Biochemist: The target is a WXG100 family type VII secretion target from Pseudoclavibacter, possibly one domain of it: MAGNGMKGMVIEEGERVVQQIGVRINMEETRITALQAIIAALQASWHGPDSQMMIERLEQAVQLDQQLIQVLEGKKAQLQKDIQEQEATSSS

The starting nanobody, numbered sequentially, is: EVQLVESGGGLVQAGGSLRLSCAASGFTFSNYAMYWYRQAPGKEREWVAAIFLGDITAYADSVKGRFTISRDNSKNTVYLQMNSLKPEDTAVYYCNVLILQPGRSLTSYWGQGTQVTVSS

Here is the predicted structure of the unmutated complex.
């Protein structure tokens, strides 16, 4: 049977993983910002159908990256909930 | 179904102001960049403004400093505030969204447009 010290170590490790997921989300958000800046630059310098095709490909990349962020947010939220439930059990 | 409905167009004298609205439905509005385009008679449709995720905005050189794009995610609406209007701003104004569908096809959706006429 694990003691209270071992539960504290599991909670700390879970919090570390939550932080790591948060870092990855920030990296993906930074990538979206960069992609959107490129889209804005292409819009401002408009060169007809080739520019529009590139803009559409970049928008697709933005939306795929958003889907990844949604998955990561879900995993982070679930882990945070598991930690809170484990903390509540430990204090009862 | 995806729907975009523009409104707020009209006749205005040069130097005047108008605010356009685009009501959106059928998709998760806050997840998408929104675009304004315009088309004058006999001309190709041209980009006017964009509002990206995080409310980052961009504008065509011809409207910078005069037009402001904004959005209200609680109302599923994107706006175009047009100040210091010139006769050359006369056009049908369209809002636009690009949506990645299941199966990886990117679909472009357009409203029916709203007419803006700027008289000298």
């Amino acid at each position: 049977m694990a003691g209270n010290g071992m539960k504290g170590m599991v909670i700390e490790e879970g919090e570390r993983v939550v932080q790591q997921i948060g870092v990855r989300i920030n990296m993906e958000e930074t990538r979206i910002t960069a992609l959107q800046a490129i889209i804005a630059a292409l819009q401002a310098s408009w060169h007809g159908p080739d520019s529009q095709m590139m803009i559409e490909r970049l928008e697709q990349a933005v939306q795929l990256d958003q889907q990844l962020i949604q998955v990561l947010e879900g995993k982070k939220a679930q882990l945070q909930k598991d930690i809170q439930e484990q903390e509540a059990t430990s204090s009862s | 179904e995806v729907q975009l409905v523009e409104s707020g167009g009209g006749l205005v004298q040069a130097g005047g102001s108008l605010r356009l609205s685009c009501a959106a439905s059928g998709f998760t509005f806050s997840n998408y960049a929104m675009y304004w385009y315009r088309q004058a008679p006999g001309k190709e449709r041209e980009w006017v403004a964009a509002i990206f995720l995080g409310d980052i905005t961009a504008y065509a050189d011809s409207v910078k400093g005069r037009f402001t794009i904004s959005r209200d995610n609680s109302k599923n609406t994107v706006y175009l505030q047009m100040n210091s209007l010139k006769p050359e701003d006369t056009a049908v104004y369209y809002c636009n969204v690009l949506i990645l569908q299941p199966g990886r096809s990117l679909t472009s959706y357009w409203g029916q447009g709203t007419q803006v006429t700027v008289s000298s």

Structural biologist: The structures here are computed, so every effect on binding is a prediction rather than a measurement.

Biochemist: How does binding shift, if at all, with G54K?

Structural biologist: It is predicted to shift upward, making this the incumbent. Neither glycine nor lysine at this CDR2 position makes steady target contact here, and backbone hydrogen bonds from binder L53 to target Q36 and binder R104 to target Q60 disappear. These contacts don't explain the gain.

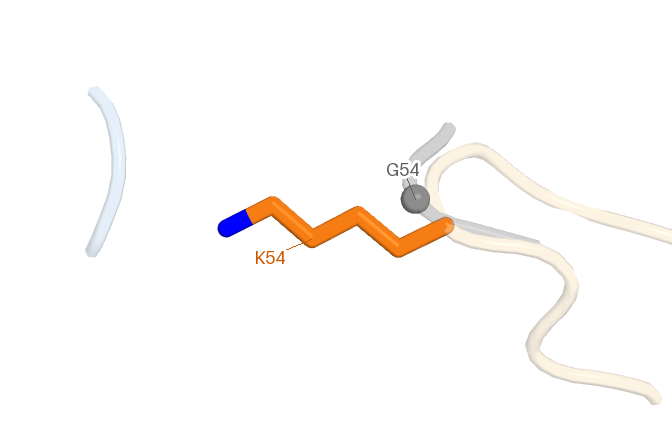
G54K, with the old side chain gray and the new orange; target residues, blue in close-ups, are too distant to appear. Only one of the repeated predictions is pictured each time, with dashes for its possible hydrogen bonds; the text follows the consensus of the predictions, so the two can differ.

Biochemist: Does L98P + S105R damage the interface?

Structural biologist: No, predicted binding roughly holds, and the incumbent stays. In CDR3, proline preserves leucine's packing against target E59 and backbone hydrogen bond to Q63, while position 105 still has no steady partner. Binder N31 and A58 lose contacts at little apparent cost.

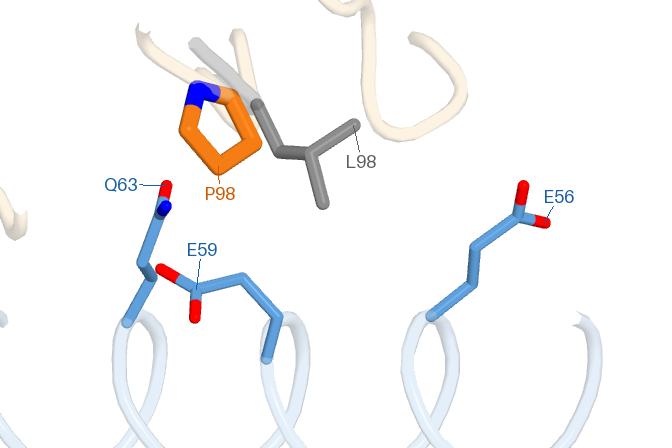
L98P beside target E56, E59 and Q63.

Biochemist: How does Y35F + A58E compare with the incumbent?

Structural biologist: Its predicted affinity falls far short, and no reliable pose emerges. Phenylalanine lacks the hydroxyl with which CDR1's Y35 hydrogen-bonds to target E59. Glutamate adds bulk and charge where CDR2's A58 rests against target A40. Either could be responsible.

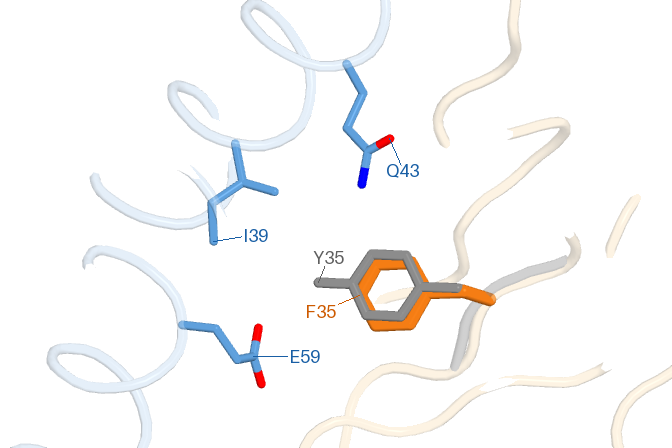
Y35F overlaid on the earlier pose, with target I39, Q43 and E59.

Biochemist: Which way does Y35Q + L106V move binding?

Structural biologist: Sharply downward in the prediction, again without a trustworthy pose. Glutamine may be too short to replace tyrosine's bond to target E59. Valine may likewise fail to reach target E56, E59 and Q60, which CDR3's L106 lies against.

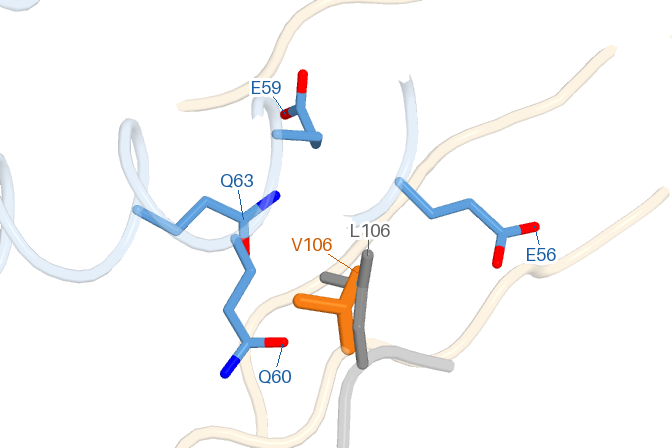
L106V overlaid on the earlier pose, with target E56, E59, Q60 and Q63.

Biochemist: Does A33N + L98M harm the interface?

Structural biologist: No, binding likely benefits in the model, and this becomes the incumbent. In CDR1, alanine only grazes target E59, whereas asparagine hydrogen-bonds to it. M98 keeps leucine's contacts with target E59 and Q63, while binder N31 and A58 lose theirs. The new bond is a plausible cause, but neither edit is tested alone.

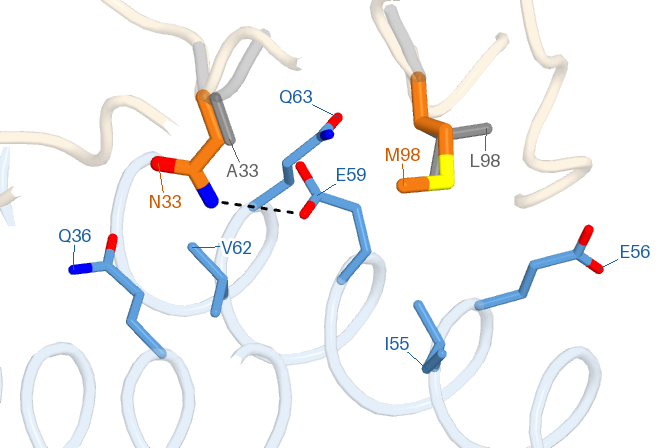
A33N + L98M among target Q36, I55, E56, E59, V62 and Q63.

Biochemist: How does L106S measure up?

Structural biologist: It falls short in predicted affinity. Leucine lies against target E56 and E59, while serine makes no lasting contact, and extra packing by binder N33 and M98 doesn't compensate. Glutamates have nonpolar stems beneath their charged tips, which leucine probably covers well.

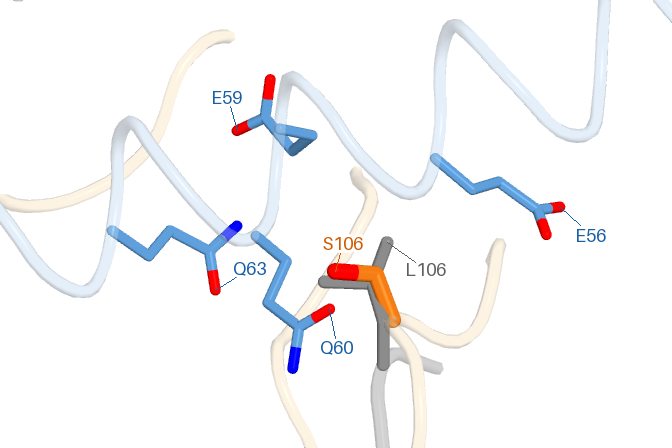
L106S beside target E56, E59, Q60 and Q63.

Biochemist: Does binding shift with N31A?

Structural biologist: Not appreciably in the prediction, so the incumbent stands. This CDR1 asparagine only brushes target Q66 and Q70, so alanine's lack of contact apparently costs little.

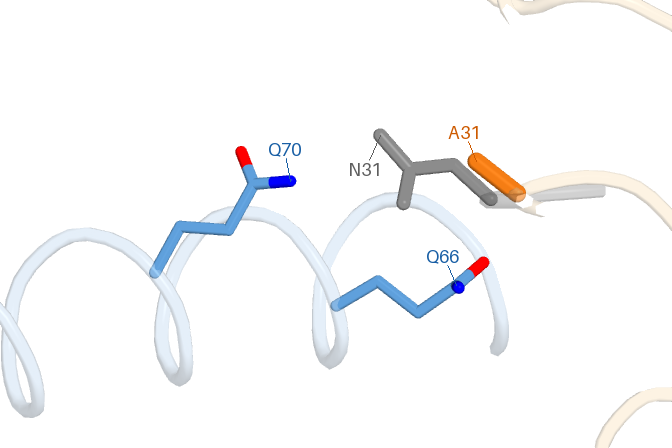
N31A near target Q66 and Q70.

Biochemist: Does I99S damage the interface?

Structural biologist: Yes, predicted binding suffers. Both side chains merely skim target Q63. Elsewhere, binder Y37 loses a hydrogen bond to target Q43, while binder N33 gains packing against target E59. Isoleucine may support CDR3's shape, but that is an inference.

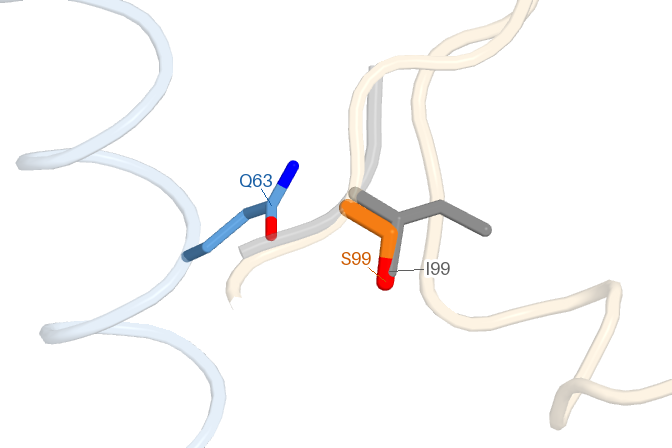
I99S near target Q63.

Biochemist: How does N33S + L106Q compare?

Structural biologist: It is predicted to fall far short. S33 hydrogen-bonds to target Q36 instead of E59, and polar Q106 gives up leucine's packing against target E56 and E59. Binder M98 picks up target I55, but both edits loosen the hold on E59, which may explain the drop.

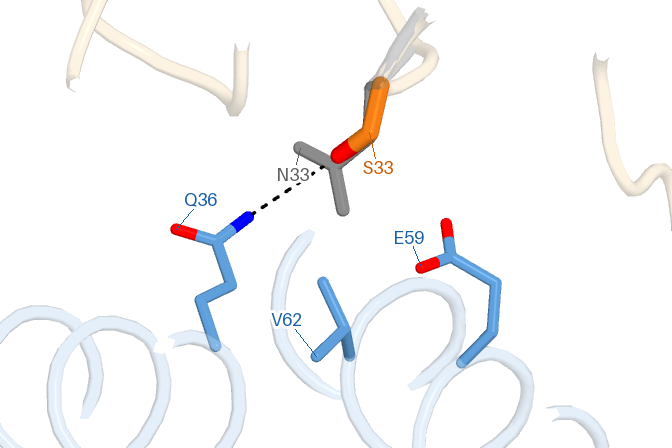
N33S among target Q36, E59 and V62.

Biochemist: What shift comes with L100M + R104M?

Structural biologist: Essentially none is predicted, so neither edit is kept. In CDR3, M100 reproduces leucine's packing against target Q60, Q63 and L64, and its backbone bond to Q63. Unlike the unengaged arginine, M104 touches target L64 and bonds through its backbone to Q60, without evident reward.

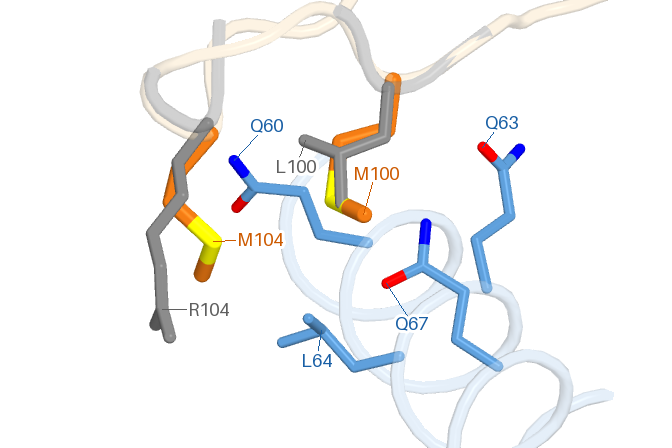
L100M + R104M beside target Q60, Q63, L64 and Q67.

Biochemist: Does F29V + S105G hurt binding?

Structural biologist: No, it is predicted to help, giving a new incumbent. Neither CDR1 position 29 nor CDR3 position 105 steadily touches the target, before or after. However, binder N33 gains packing against target E59, and binder L53 against target Q36. The loops may settle differently, though neither edit can be credited alone.

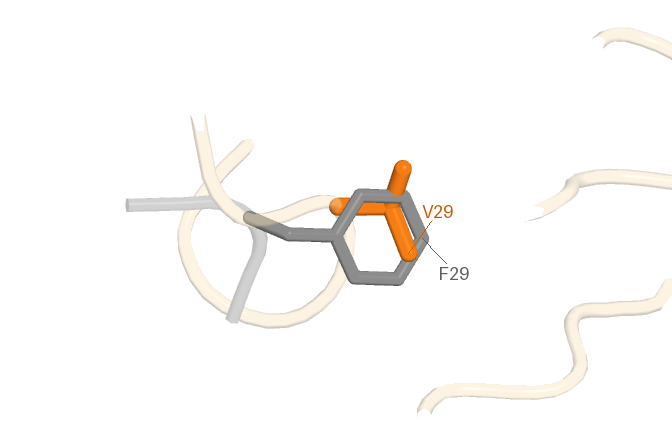
F29V, with no target residue near enough to draw.

Biochemist: How does L100V + L106F fare against the incumbent?

Structural biologist: Its modelled affinity is far lower. The shorter V100 retains target Q60 and Q63 but loses L64. F106 adds target Q60 to leucine's E56 and E59. Both remain hydrophobic, so shape probably matters as well as greasiness.

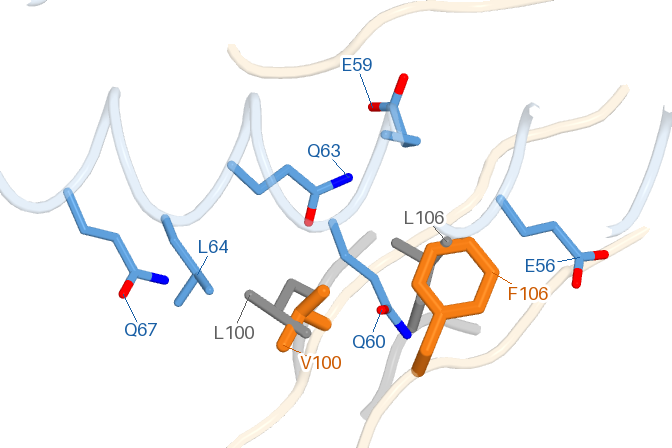
L100V + L106F with target E56, E59, Q60, Q63, L64 and Q67.

Biochemist: Where does L53W + L100W take binding?

Structural biologist: Downward, by prediction. In CDR2, W53 trades leucine's contacts with target Q36 and Q66 for E29, I32 and I69. W100 keeps target Q60, L64 and the backbone bond to Q63, but no longer packs against Q63. The large rings may fit these glutamines less well.

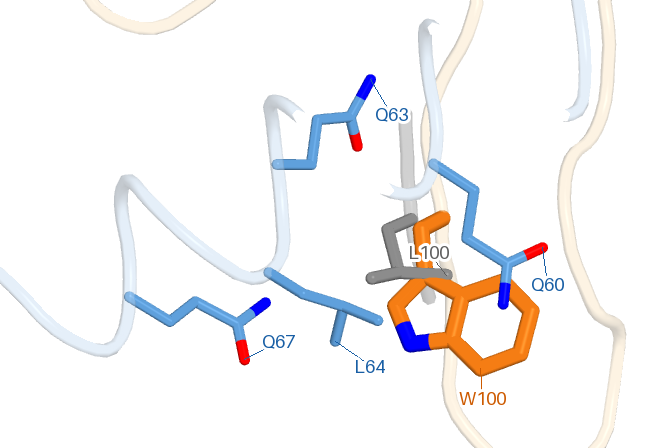
L100W beside target Q60, Q63, L64 and Q67.

Biochemist: Does F52R + K54Y damage the interface?

Structural biologist: Yes, predicted binding suffers badly, with no dependable pose. CDR2's F52 covers target Q36, I39 and A40, a largely nonpolar patch probably ill suited to arginine. In this incumbent, binder K54 forms a salt bridge with target E29, which tyrosine cannot make.

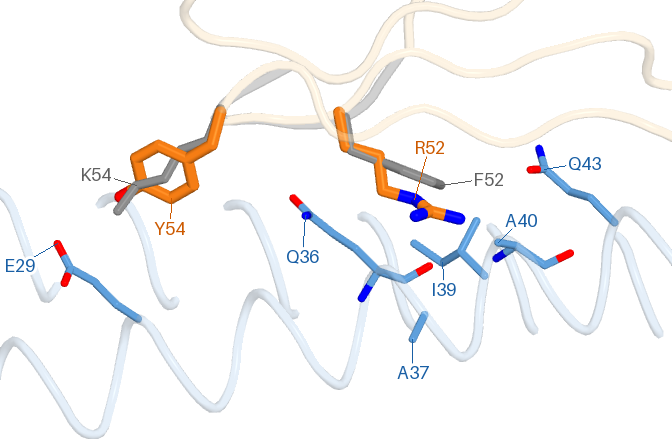
F52R + K54Y overlaid on the earlier pose, with target E29, Q36, A37, I39, A40 and Q43.

Biochemist: How does Y32N + Y35M compare?

Structural biologist: It trails far behind in predicted affinity. CDR1's Y32 rests against target Q63, which asparagine scarcely reaches. Y35 packs against target Q43 and bonds to E59, whereas methionine only grazes I39 and Q43. Framework W47 also loses its hydrogen bond to target Q43.

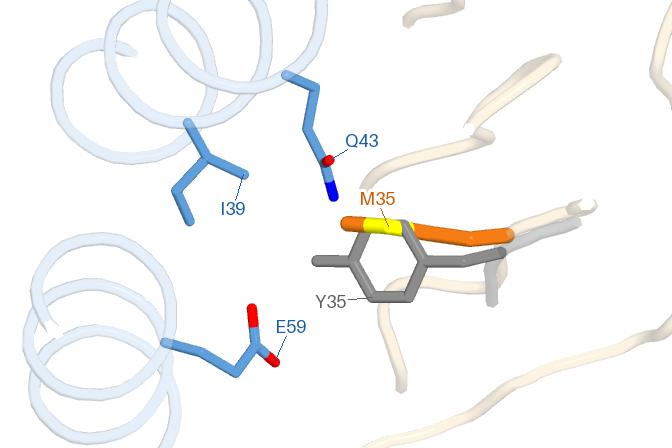
Y35M near target I39, Q43 and E59.

Biochemist: How does binding shift with L100P + L106K?

Structural biologist: Steeply downward in the prediction, with no credible pose. Proline could distort the backbone that bonds to target Q63, and it lacks leucine's reach toward L64. Lysine might seem suited to target E56 and E59, but it replaces the leucine packed against them. Their separate effects are unknown.

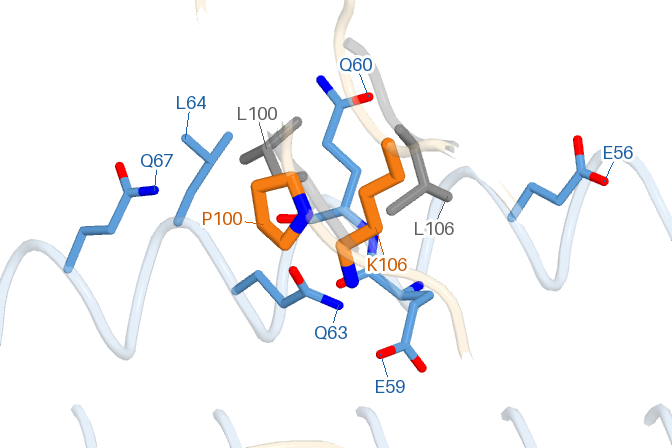
L100P + L106K overlaid on the earlier pose, with target E56, E59, Q60, Q63, L64 and Q67.

Biochemist: Which design is best overall?

Structural biologist: The one carrying F29V + A33N + G54K + L98M + S105G. It is predicted to bind far better than the start, with moderate confidence in its interface: EVQLVESGGGLVQAGGSLRLSCAASGFTVSNYNMYWYRQAPGKEREWVAAIFLKDITAYADSVKGRFTISRDNSKNTVYLQMNSLKPEDTAVYYCNVMILQPGRGLTSYWGQGTQVTVSS

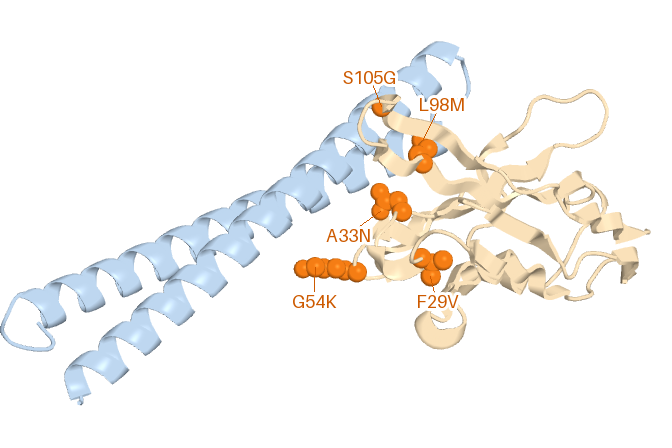
The final complex, with the target pale blue, the binder pale orange and changed side chains as orange spheres.

Biochemist: What does this target want from a binder?

Structural biologist: The predictions favor surrounding target E59 with hydrogen-bond donors at binder N33 and Y35, and nonpolar chains at M98 and L106. They favor leucine or methionine at binder 100, against target Q60, Q63 and L64, with backbone bonds to Q63 from 98 and 100.

Aromatic binder residues cover much of the rest: Y32 on target Q63, W47 on Q43 and A44, and F52 on Q36, I39 and A40. Binder L53 lies against target Q36 and Q66, and K54 supplies a positive charge near target E29. Binder I99 and the V29/G105 pair seem to help indirectly.

The predictions argue against serine at 99 or 106. Every variant replacing Y35 or L106 fares worse, as do those with valine, tryptophan or proline at 100, tryptophan at 53, or arginine at 52. Most of those edits come in pairs, so individual blame remains uncertain.